Biochemist: The target is a (2Fe-2S) ferredoxin domain-containing protein from Acidobacteriota: MTRPEKLVAHILVCAHKTCLRQGARDVAKELKQCLRENDLKRRVMLTAVDCLDQCGDGPLAVVYPDGVWYGDLEVEDARRIVEEHIIEGRVVRNRVLCMMRKEDVE

The starting nanobody, numbered sequentially along its chain, is: QVQLQESGGGLVQPGGSLRLSCAASGTTLYYRYNGWYRQAPGKERELVASIFRPDNADYAESVEGRFTISRDNVKNTLYLQMNSLKPEDTAMYYCRDHASKSWGQGTQVTVSS

The predicted pose of the binder on its target:
Amino acid sequence: MTRPEKLVAHILVCAHKTCLRQGARDVAKELKQCLRENDLKRRVMLTAVDCLDQCGDGPLAVVYPDGVWYGDLEVEDARRIVEEHIIEGRVVRNRVLCMMRKEDVE
Amino acid sequence: QVQLQESGGGLVQPGGSLRLSCAASGTTLYYRYNGWYRQAPGKERELVASIFRPDNADYAESVEGRFTISRDNVKNTLYLQMNSLKPEDTAMYYCRDHASKSWGQGTQVTVSS
């Protein structure tokens, strides 16, 4: 049973048909494998979700609570998300679609 | 160069306590993903405790309530307090820094009835 208070991240992966055609299943599989290899299955939740309304930019993943939206993911990027973003706290910048945090605007 | 050095293992009677230490150099443990693993003869290495940012600890069911993971950010040292030790806790204990993918050389814990 998942204990939400033990989670450090929640990764949402788009499993809408457009993202699946772009290879989302393999990206999700690699994310799951990397989490297992790093003993993170109890610390990081991976959830397949429907349309994230970013058609054409898939495969997509979003990492919370950081609010980082990734697009155009390849299988190798899944490993980078786990190792660089989750474990080391460094965003995989070249795959960022957007970040939900905004600078203040006058 | 990352180095992790465990200490504090030894021979202890059932019901006893030990405190393991893992001193780190070449990497910073603070705010990162660290863990204690153990390996008994003929078994696979298993995660027994982990700590993640900032101090979110989790434990294997077999040790929950008896073991406590912590770290001292000034000394850059990871700890495992082991209480109410049982013979099945007998193993080589290793510390792991997941960020650097580094392992220590291990410290033996033997719980003898």

Structural biologist: Every structure here, and every gain, loss or lack of change, is a computed estimate rather than a measurement.

Biochemist: The first round makes the nanobody replacements Y31→N in CDR1 and P54→R in CDR2. What happens?

Structural biologist: Computed binding goes up, so this becomes the parent sequence. Neither position holds a steady target contact before or after. Binder F52 gains packing on target R43, while binder N56 lets go of target E5 and K6. These shifts don't clearly explain the gain.

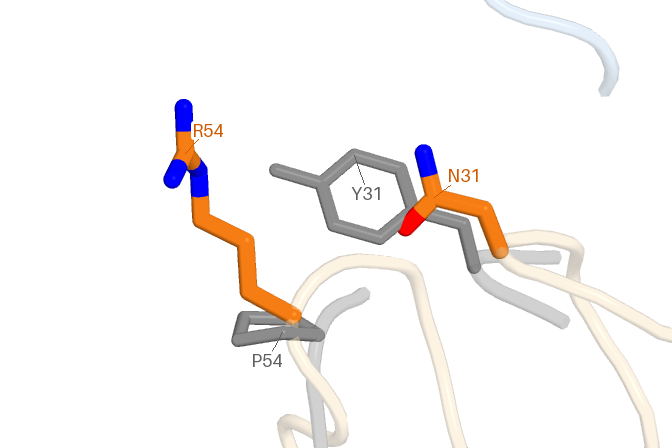
Y31→N and P54→R, with old side chains gray and new ones orange; target residues, blue in close-ups, are too distant to appear. Throughout, dashed lines are the polar contacts of just the one model drawn; the text follows the consensus of the predictions, so the two can differ.

Biochemist: What about S50→L and Y59→K in CDR2?

Structural biologist: The calculation strongly disfavors them. S50 hydrogen-bonds to target R43, whereas leucine cannot and only grazes target D39. Position 59 just brushes target R42 either way. Binder N56 and A57 also lose backbone hydrogen bonds, so leucine may be crowding a polar patch.

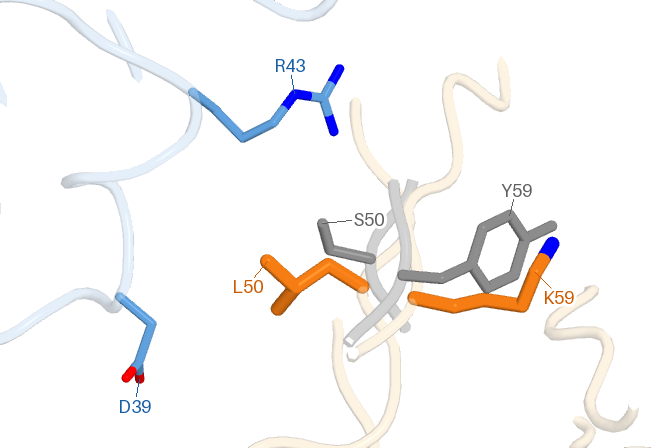
S50→L and Y59→K, with target D39 and R43.

Biochemist: And Y33→A in CDR1, with I51→V and F52→L in CDR2?

Structural biologist: The predicted effect is strongly negative, and no reliable complex emerges. Y33 hydrogen-bonds to the backbone of target N38 and D39 and lies against L40 and I87. F52 rests on target V8, L40, R43 and I86, while I51 hardly participates. Alanine removes both tyrosine's ring and its hydroxyl, but this round cannot single it out.

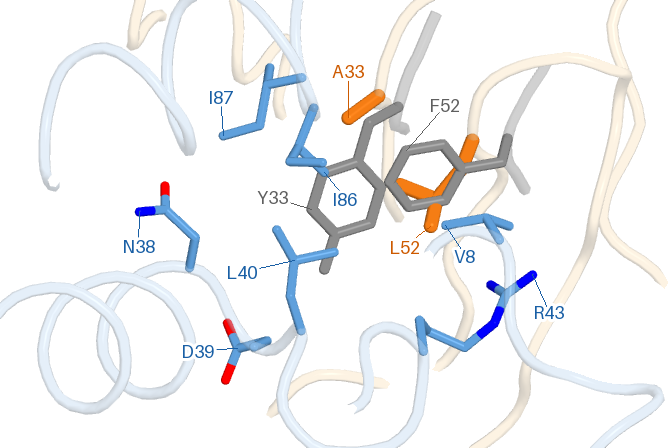
F52→L and Y33→A, with target V8, L40, R43 and I86.

Biochemist: How does D58→Y in CDR2 fare?

Structural biologist: Computed binding goes down sharply. Aspartate sits against target K6 and R43 and forms a salt bridge with R42. Tyrosine touches both arginines but offers no countercharge, which probably matters in so basic a patch. Binder S50 and N56 also lose hydrogen bonds to target R43.

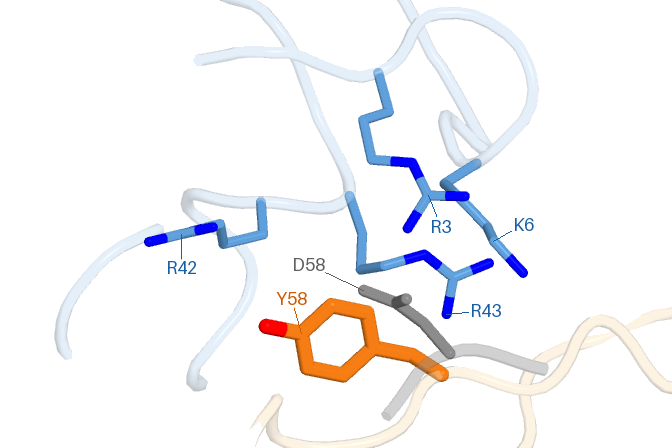
D58→Y, with target K6, R42 and R43.

Biochemist: What of S50→R with N56→V, both in CDR2?

Structural biologist: They are heavily disfavored, leaving no trustworthy binding pose. Both original side chains hydrogen-bond to target R43. Valine's cannot, and arginine would plausibly repel it.

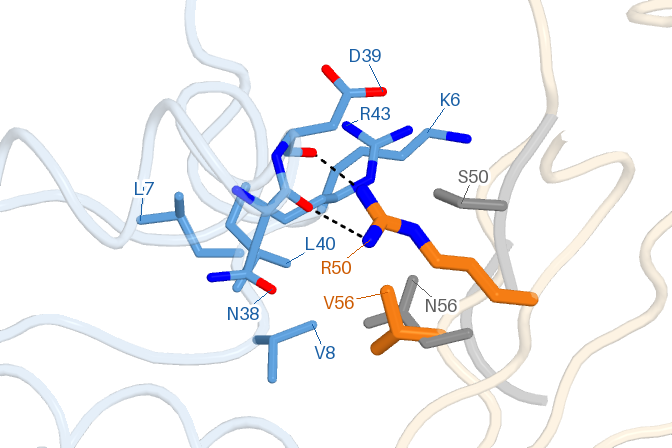
N56→V and S50→R, with target V8, D39 and R43.

Biochemist: Suppose D58→E comes with A99→N in CDR3?

Structural biologist: The predicted effect is negative. Glutamate forms salt bridges with target R42 and R43, but no longer packs against K6, and binder F52 slips off target R43. Position 99 only skims target I87 and E88 in both versions. The longer acid may fit less well, though asparagine could contribute.

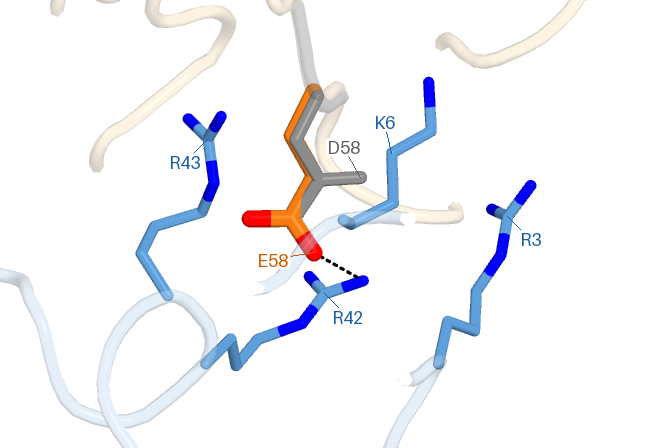
D58→E, with target K6, R42 and R43.

Biochemist: Next, Y33→E, F52→W and N56→A?

Structural biologist: Computed binding goes down steeply, with no dependable pose. Glutamate would bring negative charge near target D39, tryptophan adds bulk where F52 meets the target, and alanine gives up a side-chain hydrogen bond to target R43. Any of these could be responsible.

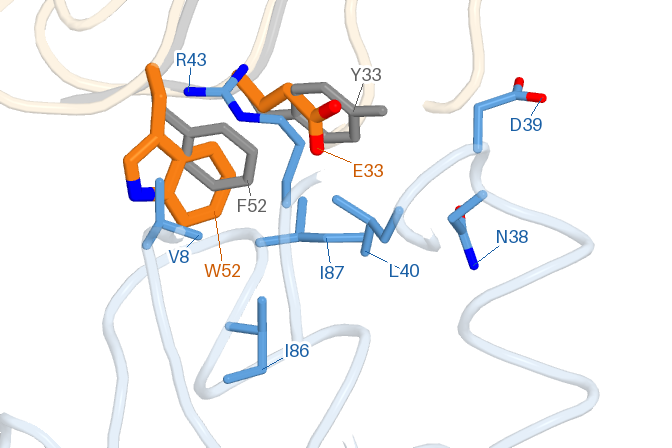
F52→W and Y33→E overlaid on the parent's pose, with target V8, D39, L40 and R43.

Biochemist: And S50→G and D58→N, plus K101→R in CDR3?

Structural biologist: The calculation strongly disfavors the set and finds no convincing complex. Arginine could in principle keep K101's salt bridge to target E83. I suspect instead the loss of the hydroxyl and negative charge facing target R43 and R42.

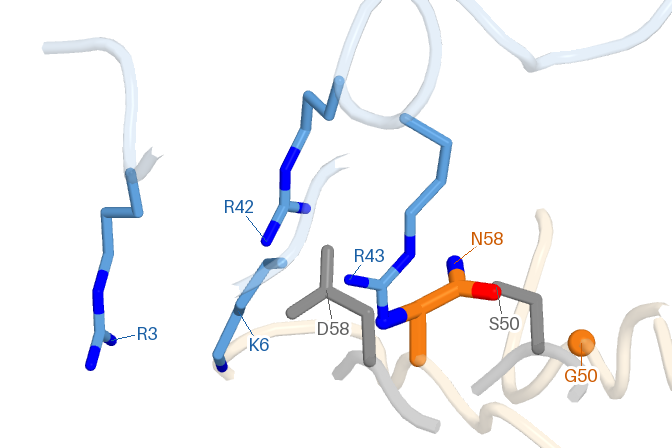
D58→N and S50→G, with target K6, R42 and R43.

Biochemist: What comes of Y33→L, R53→F in CDR2, and K101→Y?

Structural biologist: A large negative effect is predicted, and the placement is uncertain. Leucine cannot make Y33's hydrogen bonds, phenylalanine cannot make R53's to the backbone of target I86, and tyrosine has no charge for target E83. Their individual costs can't be separated.

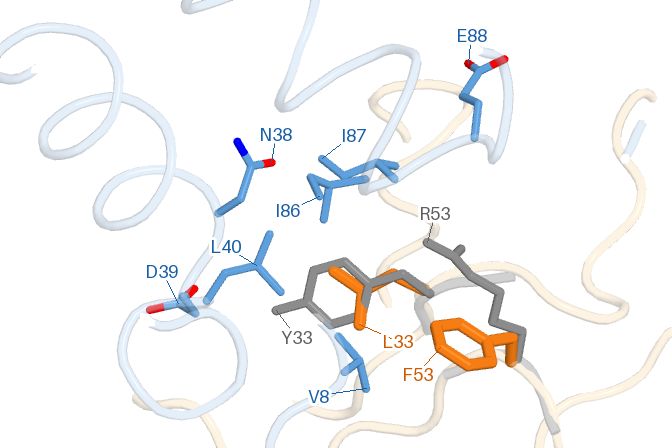
Y33→L and R53→F, with target N38, D39 and I86.

Biochemist: What does D58→N do alone?

Structural biologist: Computed binding goes down a long way. Asparagine still touches target R43, but the salt bridge to R42 and the packing on K6 disappear, and binder F52 and N56 lose contacts too. Since the shape hardly changes, the negative charge appears to be what counts.

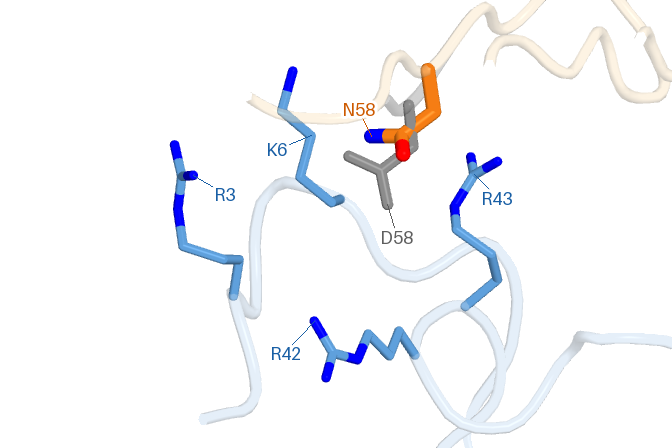
D58→N, with target K6, R42 and R43.

Biochemist: And F52→L alone?

Structural biologist: It is favored by the calculation and joins the parent sequence. Leucine keeps target V8 and R43 while releasing L40 and I86. Binder R53 trades target I86 for a hydrogen bond to V8's backbone and a salt bridge with D66, and binder N56 regains target E5. The smaller side chain may let the loop settle better. This also casts suspicion on Y33→A or I51→V in round three.

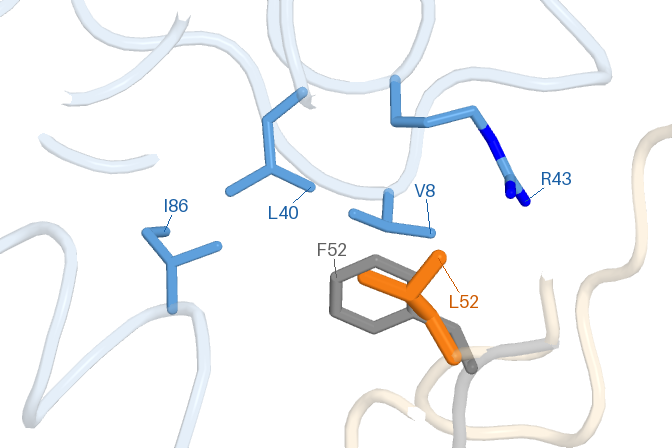
F52→L, with target V8, L40, R43 and I86.

Biochemist: How about S50→D with D58→H?

Structural biologist: The predicted effect is markedly negative. D50 turns serine's hydrogen bond with target R43 into a salt bridge, but H58 loses the bridge to R42. Binder N56 and A57 also detach from target K6. An acid at 50 apparently cannot substitute for one at 58.

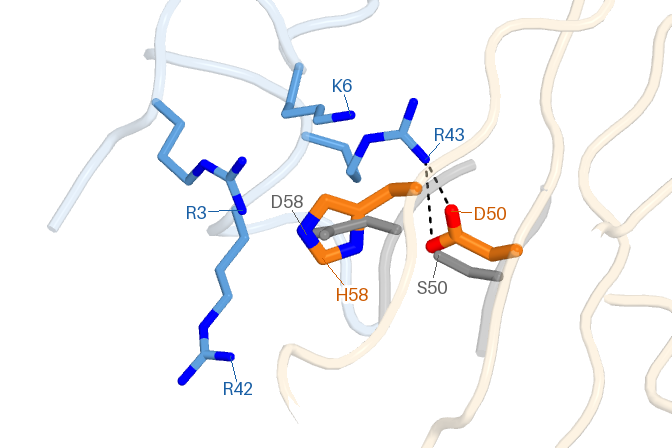
D58→H and S50→D, with target K6, R42 and R43.

Biochemist: What about R53→M?

Structural biologist: Computed binding is essentially unchanged, so the parent sequence stays. Methionine exchanges arginine's polar links to target V8 and D66 for packing on V8, I86 and G89. Binder R54 takes over the D66 salt bridge, while binder N56 and A57 lose contacts. The trades seem to cancel.

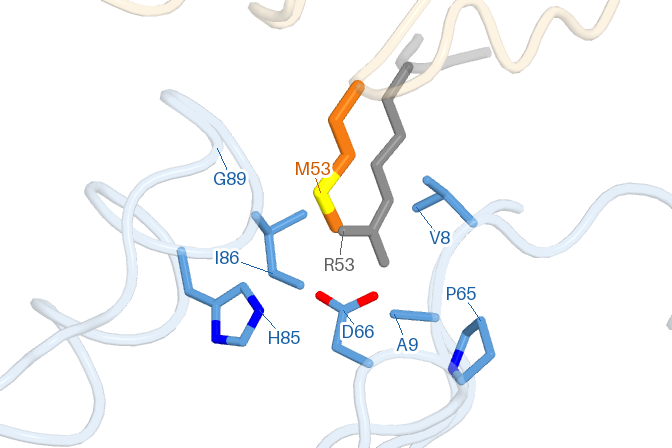
R53→M, with target V8, D66, I86 and G89.

Biochemist: And Y33→V together with D58→N?

Structural biologist: The calculation disfavors them severely, giving no credible pose. D58→N was already costly alone, and valine presumably adds to that by giving up tyrosine's hydrogen bonds to target N38 and D39.

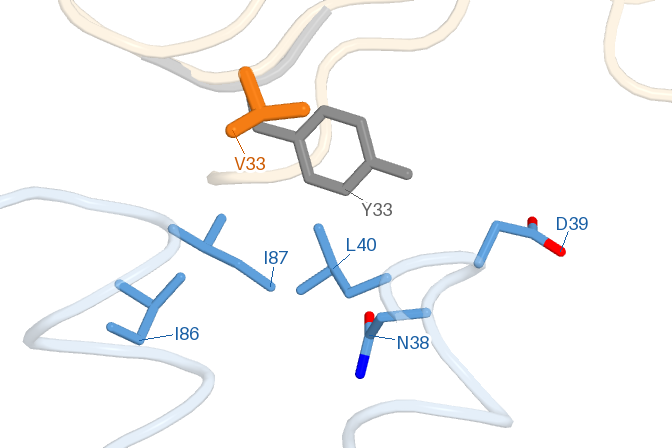
Y33→V overlaid on the parent's pose, with target N38, D39, L40 and I87.

Biochemist: What does A57→T in CDR2 do?

Structural biologist: The predicted effect is neutral, and it isn't kept. Both residues hydrogen-bond to target K6 through their own backbone, so the side chain probably matters little.

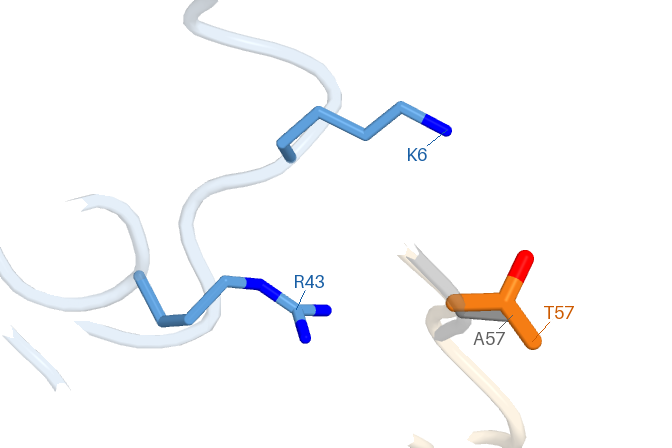
A57→T, with target K6 and R43.

Biochemist: Now R32→N in CDR1, with R54→E and N56→E?

Structural biologist: Computed binding goes down substantially. Positions 32 and 54 have little target contact either way. E56 forms a salt bridge with target R43 but abandons asparagine's contacts with E5, K6 and V8. Binder S50 loses target R43, and binder R53 loses V8's backbone and D66. One new bridge seems poor compensation for that network.

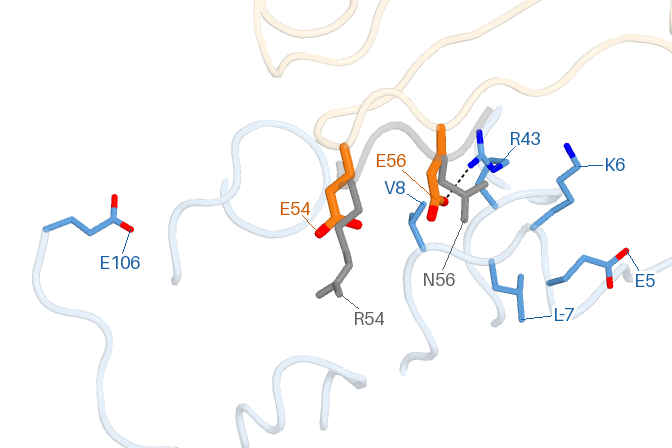
N56→E and R54→E, with target E5, K6, V8 and R43.

Biochemist: And R53→M and N56→S, with H98→F in CDR3?

Structural biologist: The calculation favors them, and all are kept. M53 packs on target V8, I86 and G89. S56 releases target E5 and K6 but preserves the V8 contact and hydrogen bonds to R43. F98 lies against target N38, which histidine only grazed. Binder Y33 and R54 gain backbone-directed hydrogen bonds, though binder A57 loses target K6 and binder K101 loses E83. Because R53→M was neutral alone, the gain probably involves the other replacements or the combination.

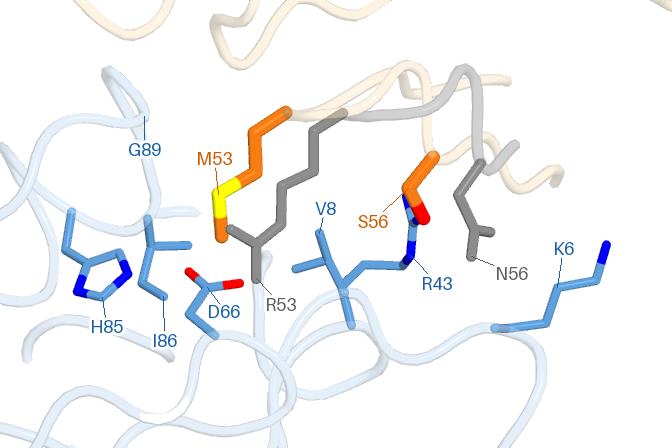
N56→S and R53→M, with target V8, R43, I86 and G89.

Biochemist: Which design is best overall?

Structural biologist: The one carrying Y31→N, F52→L, R53→M, P54→R, N56→S and H98→F. Its computed binding is far better than the start's, with a confidently predicted interface: QVQLQESGGGLVQPGGSLRLSCAASGTTLYNRYNGWYRQAPGKERELVASILMRDSADYAESVEGRFTISRDNVKNTLYLQMNSLKPEDTAMYYCRDFASKSWGQGTQVTVSS

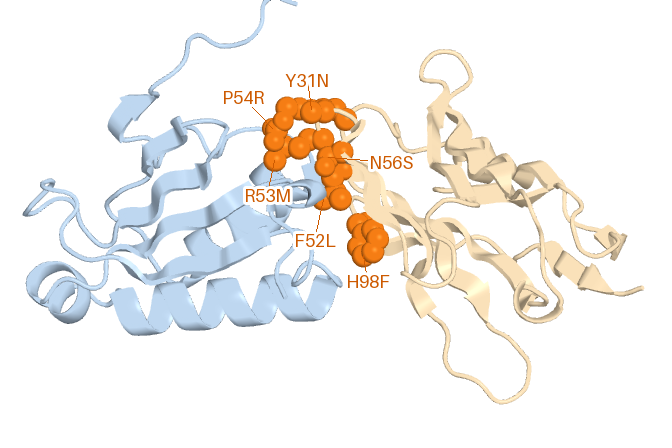
The final complex, target pale blue and nanobody pale orange, with changed side chains as orange spheres.

Biochemist: So what does this target want from a binder?

Structural biologist: The predictions favor acids facing its basic patch of R3, K6, R42 and R43, especially binder D58, which ends up paired with target K6, alongside framework E64. They favor small polar residues at 50 and 56 to hydrogen-bond with target R43.

Near target V8, they prefer leucine to phenylalanine at 52 and accept methionine or arginine at 53, with binder R54 reaching target D66 when 53 is methionine. Binder Y33, framework Y37 and F98 cover the target's N38–L40 stretch, Y33 also reaching I87.

Avoid removing the charge at 58, which is predicted to be costly even alone. Replacing Y33 or S50, or putting valine, alanine or glutamate at 56, also looks unfavorable, although that evidence comes only from combined replacements.